# Fitting a minibinder to a bacterial Pleckstrin homology domain

How does a helix grip the face of a β-sheet? This site, on a Pleckstrin homology domain-containing protein from Bacillaceae, mixes aromatic and aliphatic side chains with charged groups and a polar loop. A binder must cover the greasy parts without leaving buried polar groups unpartnered.

Target: MKRISSQSYFTVKRRIEWNKQYSVEVQHSLDLFEDKIVTSSQSFFLKDVFDLSYKPFSTGTGILYLHTNQGVFPFQIQSNPQDFIEAFRVLK

Starting 65-residue minibinder: DEERRIFRRYVESLLDIAAEMQPDFTEEARRRLREEAERIWDRYGHSLRRARREAFELVMEYPEQ

Every structure and outcome here is computed, not measured.

On the binder's helix 1, Tyr10 lies against target Phe50, His67 and Val72 and hydrogen-bonds to His67. Binder Ser13 meets target Gly71 and bonds to the Val72 backbone, while binder Leu14 and Ile17 cover that valine. Helix 3 contributes Arg52, Phe56 and Met60. Each design edits the best one so far, the incumbent.

## Methionine 60 to serine

Binder Met60 rests on target Tyr65, and its backbone hydrogen-bonds to target Lys55. How does serine change binding?

It boosts predicted binding, and this design becomes the incumbent. Ser60 only grazes Lys55, so its own contacts do not explain the gain.

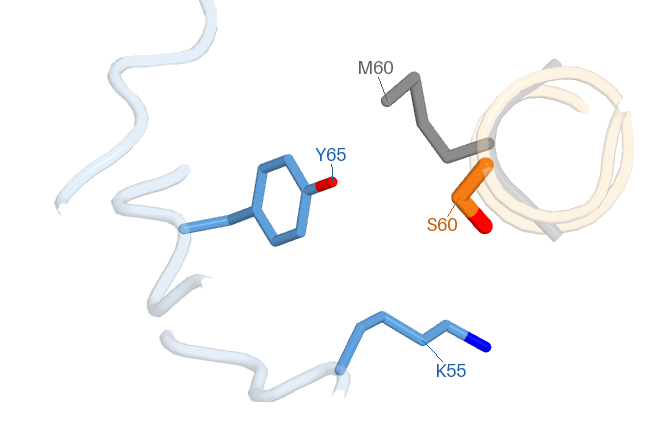
Methionine 60 to serine beside target Lys55 and Tyr65, with the old side chain gray, the new one orange and target residues blue. These views use one predicted model apiece and draw its polar contacts as dashes; the text counts only contacts that most of the models share.

## Serine 13 to tyrosine, phenylalanine 56 to serine

Binder Ser13 sits at target Gly71 and Val72, while binder Phe56 spans target Ser53, Lys55, Tyr65 and His67. Does this pair of edits outperform the incumbent?

No, it is predicted to underperform badly. No reliable bound arrangement emerges. Crowding at 13 and losing the ring at 56 are both plausible causes.

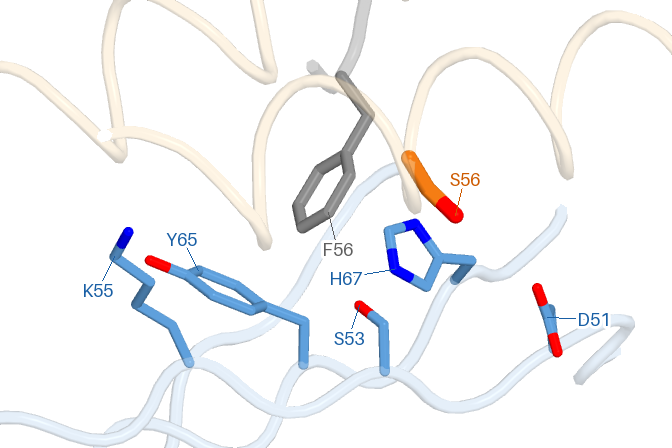
Phenylalanine 56 to serine among target Asp51, Ser53, Lys55, Tyr65 and His67.

## Serine 13 to tyrosine

Now only binder Ser13 changes, the residue that bonds to the backbone of target Val72. Is tyrosine expected to enhance or reduce affinity?

It is expected to reduce it sharply. Tyr13 touches target Gln70 and Gly71 and bonds to the Gln70 backbone instead. The Val72 bond is gone, suggesting that this close approach suits a short hydroxyl side chain.

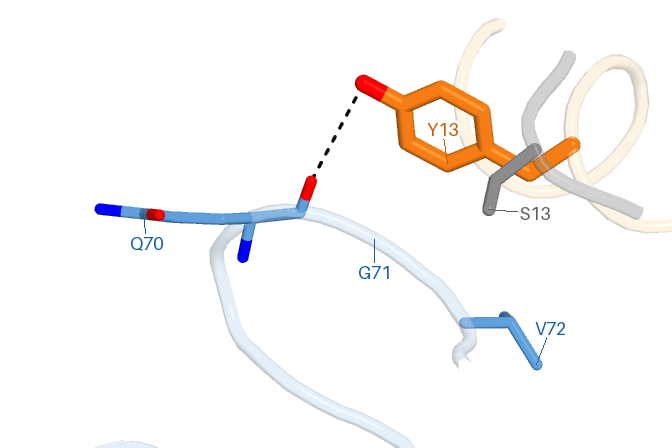
Serine 13 to tyrosine beside target Gln70, Gly71 and Val72.

## Serine 60 to glutamate, glutamate 61 to aspartate

Binder Ser60 brushes target Lys55, with which binder Glu61 forms a salt bridge. Do these edits weaken or strengthen binding?

Neither: predicted binding is about steady, and the incumbent stays. Glu60 takes over the salt bridge, Asp61 has no lasting contact, and binder Arg52 gains a hydrogen bond to target Asn69. One charge pair seems to substitute for another.

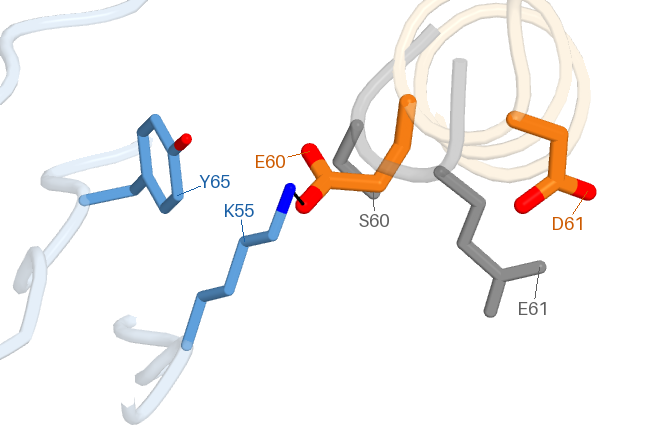
Serine 60 to glutamate and glutamate 61 to aspartate near target Lys55 and Tyr65.

## Arginine 9 to asparagine, histidine 46 to asparagine

Binder Arg9 skims target Asn69 and Gln70, while His46, in a binder loop, has no regular target partner. Do two asparagines cost us anything?

No, the design gains predicted binding, and both edits carry forward. Neither asparagine keeps a target contact, so the interface offers no explanation, and neither edit can claim the credit alone.

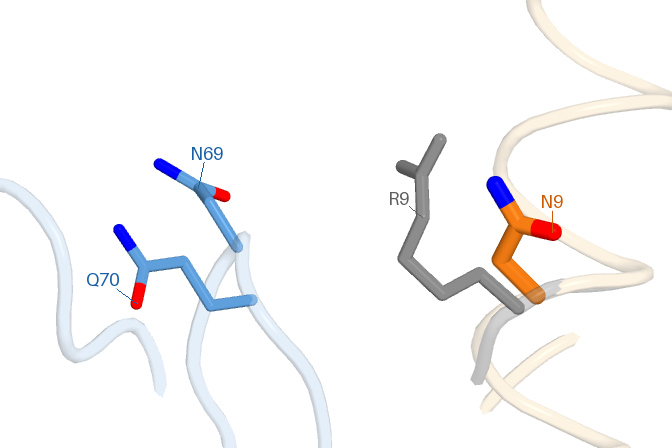
Arginine 9 to asparagine near target Asn69 and Gln70.

## Serine 13 to valine, phenylalanine 56 to threonine

Binder Ser13 bonds to target Val72, and binder Phe56 covers the patch around target Tyr65 and His67. How does a design with β-branched residues at both positions compare with the incumbent?

It is predicted to bind far more weakly, with no dependable placement. Valine lacks serine's hydroxyl and threonine cannot cover what a ring does, so either edit could be responsible.

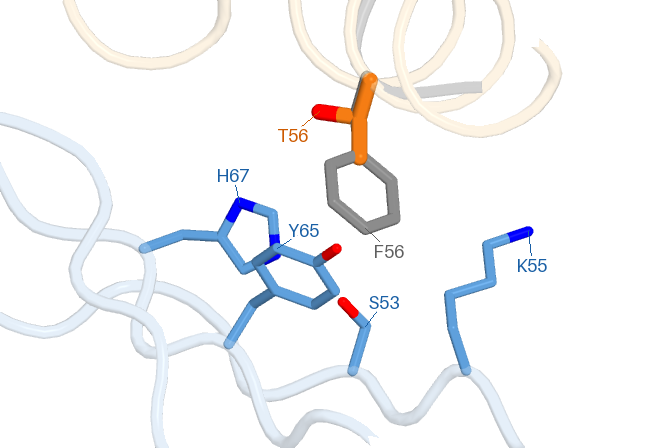
Phenylalanine 56 to threonine, laid onto the earlier design's pose, with target Ser53, Lys55, Tyr65 and His67.

## Serine 60 to methionine

Binder Ser60 now lightly touches target Lys55 and Tyr65. What does restoring methionine do to binding?

It erodes predicted binding severely. Met60 regains Tyr65, but binder Phe56 loses target Ser53 and Lys55, and binder Met21 leaves target Pro74. In this version of the binder, the longer side chain may disturb packing elsewhere.

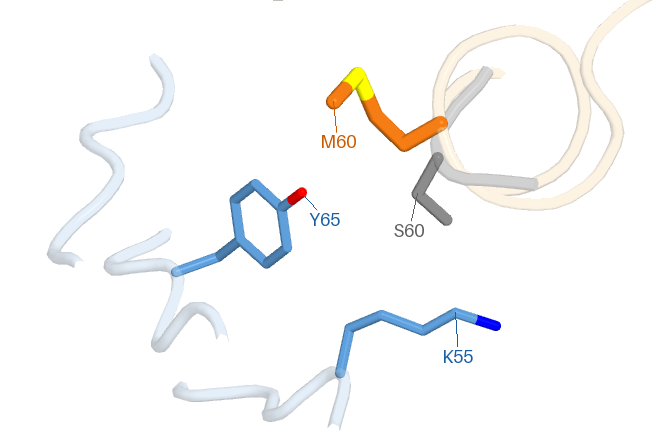
Serine 60 to methionine beside target Lys55 and Tyr65.

## Phenylalanine 56 to tyrosine, glutamate 57 to aspartate

Binder Phe56 lies across target Ser53, Lys55, Tyr65 and His67, and binder Glu57 forms a salt bridge with that lysine. Do these conservative edits beat the incumbent?

No, the prediction is much poorer, and the bound geometry is uncertain. The added hydroxyl may lack room or a partner, or the shorter acid may reach Lys55 less well.

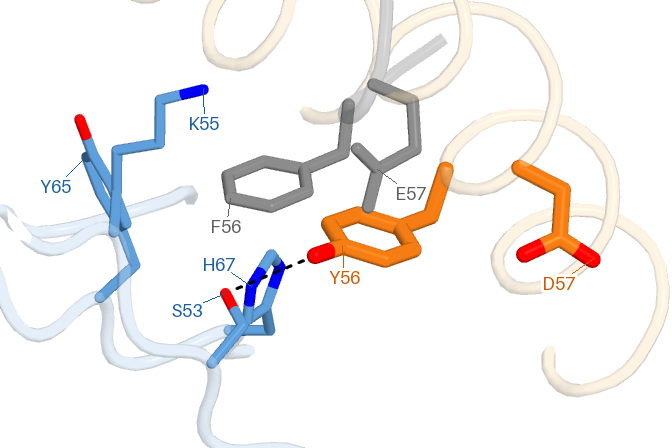
Phenylalanine 56 to tyrosine and glutamate 57 to aspartate with target Ser53, Lys55, Tyr65 and His67.

## Phenylalanine 56 to arginine

Here binder Phe56 alone changes, on its patch around target Tyr65 and His67. Should we expect arginine to raise or lower affinity?

We should expect much lower affinity. Arg56 forms a salt bridge with target Asp51 and a hydrogen bond to His67, but the binder shifts. Its Ile17 and Met21 leave target Pro74, and its Glu57 parts from target Lys55. The new polar bonds apparently cannot repay the lost packing.

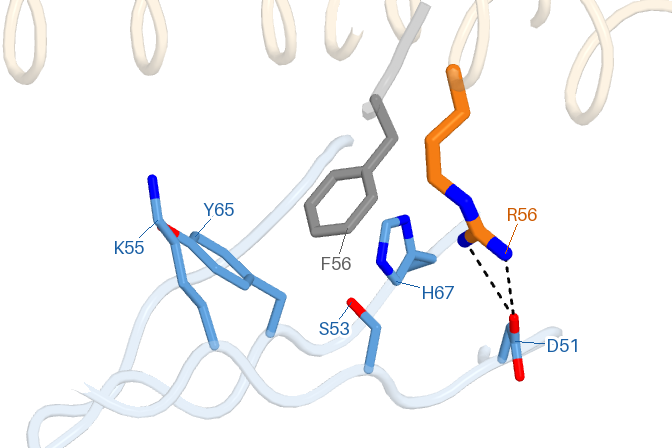
Phenylalanine 56 to arginine among target Asp51, Ser53, Lys55, Tyr65 and His67.

## Arginine 52 to asparagine, glutamate 57 to leucine

Binder Arg52 leans on target Phe50, and binder Glu57 pairs with target Lys55. Does replacing both strengthen or weaken binding?

It greatly weakens modelled binding, leaving no trustworthy view of the complex. Asparagine may be too short to cover Phe50, and leucine cannot form a salt bridge, but the two effects are not separated.

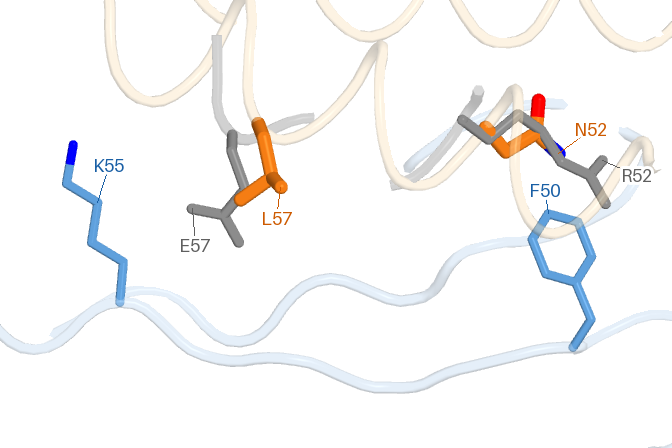
Arginine 52 to asparagine and glutamate 57 to leucine with target Phe50 and Lys55.

## Serine 60 to methionine, glutamate 61 to aspartate

Binder Ser60 grazes target Lys55 and Tyr65, while binder Glu61 pairs with the lysine. Is there a price for these edits?

Yes, much predicted binding is lost. Met60 reaches Tyr65 and Asp61 keeps the salt bridge, but binder Phe56 loses target Ser53 and binder Glu57 loses Lys55. This resembles the result for methionine alone, making it the likelier cause.

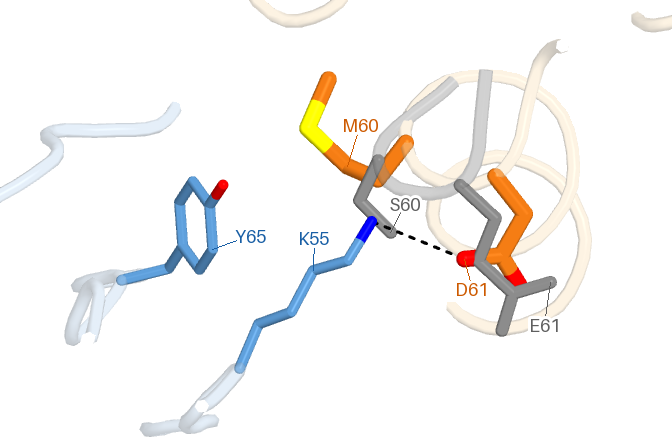
Serine 60 to methionine and glutamate 61 to aspartate near target Lys55 and Tyr65.

## Isoleucine 17 to glutamate, glutamate 57 to aspartate

Binder Ile17 covers target Val72 and Pro74, and binder Glu57 bridges to target Lys55. How does this design bind compared with the incumbent?

Far more weakly, by prediction, and with no convincing placement. A charge against nonpolar side chains is probably costly, although shortening the acid at 57 may also contribute.

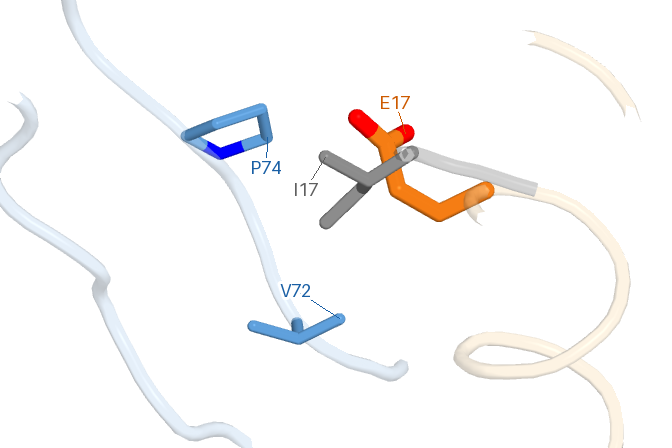
Isoleucine 17 to glutamate beside target Val72 and Pro74.

## Leucine 48 to proline, serine 60 to methionine

Binder Leu48, near the start of helix 3, has no lasting target contact, and binder Ser60 brushes target Lys55 and Tyr65. How do these edits change binding?

They boost predicted binding, and both enter the incumbent. Pro48 makes no stable target contact, and Met60 rests on Tyr65. Binder Ile6 gains target Phe50, and binder Asn9 bonds to the target Gln70 backbone. Meanwhile binder Tyr10, Met21 and Phe56 lose target Phe50, Pro74 and Ser53, respectively.

Methionine alone fares badly on the same incumbent, so proline makes the difference. Proline is often tolerated in a helix's first turn, and here it may adjust how the helices sit on the target.

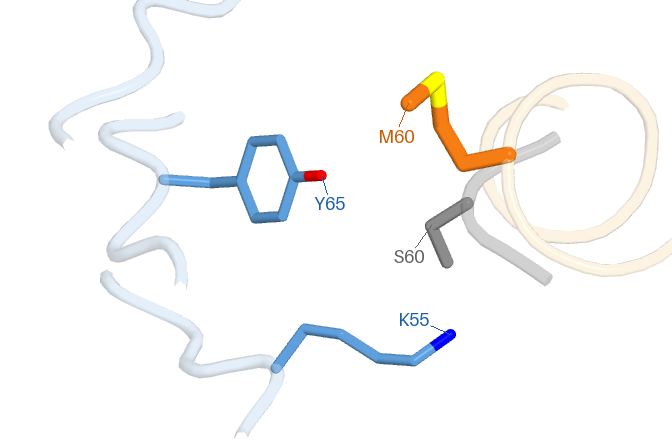
Serine 60 to methionine with target Lys55 and Tyr65.

## Glutamate 38 to asparagine, glutamate 61 to aspartate

In this incumbent, neither binder Glu38, on helix 2, nor binder Glu61 holds a target contact. Does editing them give a better performer?

No, predicted performance is about on par, and neither edit is kept. Asn38 stays unengaged. Asp61 forms a salt bridge with target Lys55 while binder Asn9 loses its bond to target Gln70, changes that may offset each other.

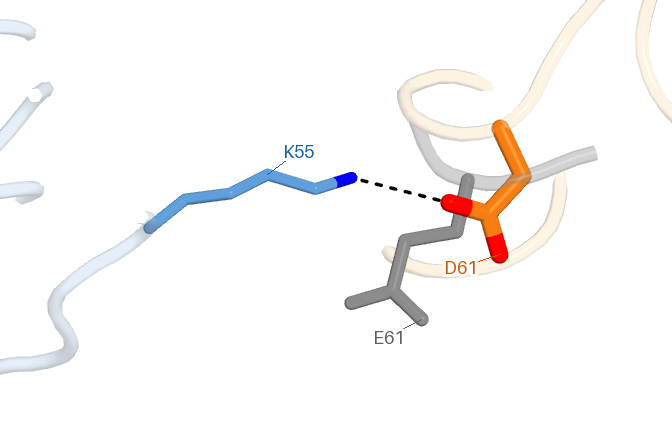
Glutamate 61 to aspartate near target Lys55.

## Isoleucine 6 to methionine, phenylalanine 56 to tryptophan

Binder Ile6 touches target Phe50 and Asn69, and binder Phe56 touches target Tyr65 and His67. Are these edits expected to enhance or reduce affinity?

They are expected to reduce it greatly. Met6 keeps only Asn69, and binder Asn9 loses its bond to target Gln70, though Trp56 retains both partners and binder Ile17 gains Tyr65. Losing the Phe50 contact or accommodating the bigger ring could each be to blame.

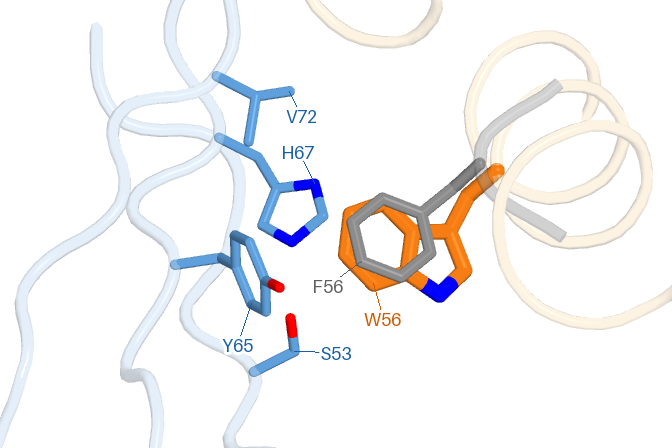
Phenylalanine 56 to tryptophan among target Ser53, Tyr65, His67 and Val72.

## Tyrosine 10 to tryptophan, leucine 14 to phenylalanine

Binder Tyr10 hydrogen-bonds to target His67 and shares target Val72 with binder Leu14. Does enlarging both weaken or strengthen binding?

It weakens computed binding markedly. Trp10 loses the hydrogen bond and only skims target His67, Thr68, Gly71 and Val72. Phe14 keeps Val72, but binder Phe56 and Met60 both leave target Tyr65. The added bulk may prop the interface open.

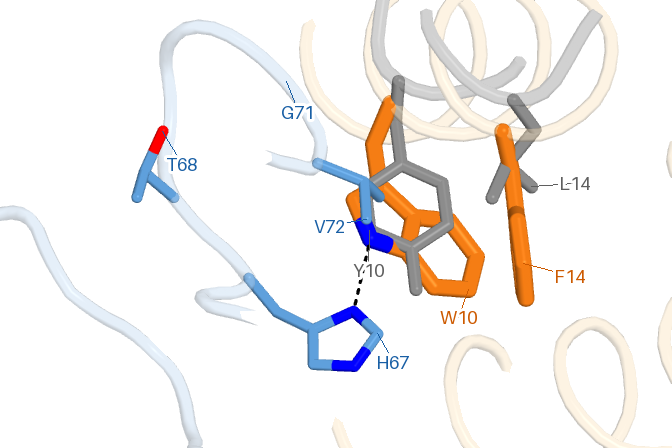
Tyrosine 10 to tryptophan and leucine 14 to phenylalanine with target His67, Thr68, Gly71 and Val72.

## Isoleucine 6 to aspartate, asparagine 9 to methionine

Binder Ile6 lies against target Phe50 and Asn69, and binder Asn9 bonds to the target Gln70 backbone. Do these edits cost us anything?

Yes, the predicted loss is large. Neither new residue stays in contact with the target. Aspartate is a poor partner for an aromatic face, and methionine lacks the amide's hydrogen-bond donor, so both may contribute.

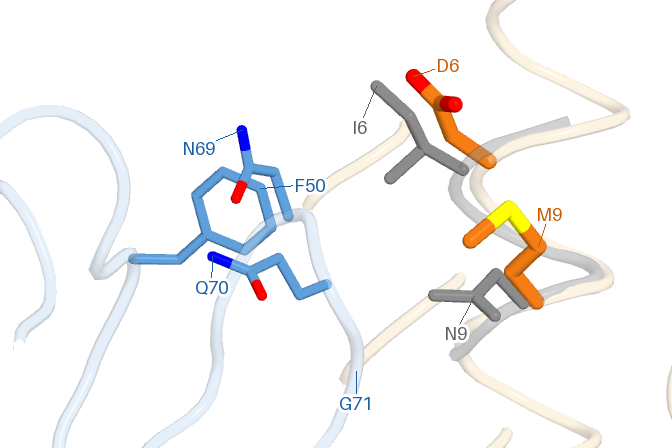
Isoleucine 6 to aspartate and asparagine 9 to methionine with target Phe50, Asn69, Gln70 and Gly71.

## What this target wants from a binder

The best design carries arginine 9 to asparagine, histidine 46 to asparagine and leucine 48 to proline, with position 60 back at methionine. It is predicted to bind far better than the start, and its interface is modelled with confidence.

Final sequence: DEERRIFRNYVESLLDIAAEMQPDFTEEARRRLREEAERIWDRYGNSPRRARREAFELVMEYPEQ

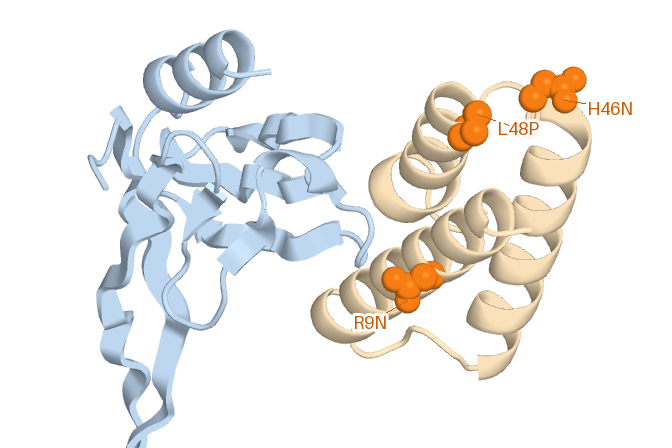
The whole final complex, with the target pale blue, the binder pale orange and side chains that differ from the start as orange spheres.

On binder helix 1, the predictions favor moderately sized nonpolar residues: Ile6 on target Phe50, Leu14 and Ile17 on target Val72, Ile17 also on target Pro74, and Met21 on target Ile63. Among them sit the binder's hydrogen-bonding groups, with Tyr10 reaching target His67, and the small Ser13 and Asn9 reaching the target backbone at Val72 and Gln70.

On binder helix 3, they favor phenylalanine at 56 against target Tyr65 and His67, with the long Arg52 over target Phe50. Every design that replaces binder Glu57 does poorly, though always alongside another edit, whereas rearranging acids at 60 and 61 brings no clear gain. Position 60 depends on context: serine is preferred to methionine with Leu48, yet methionine does well with Pro48.

The clearest things to avoid in the binder, each shown by a single edit, are a bulky tyrosine at 13 and a charged arginine at 56. Paired edits also argue against acids at 6 or 17, larger rings at 10 and 14, and the other replacements tried at 56. Overall, the predictions favor keeping both helices closely seated over adding a contact that displaces them.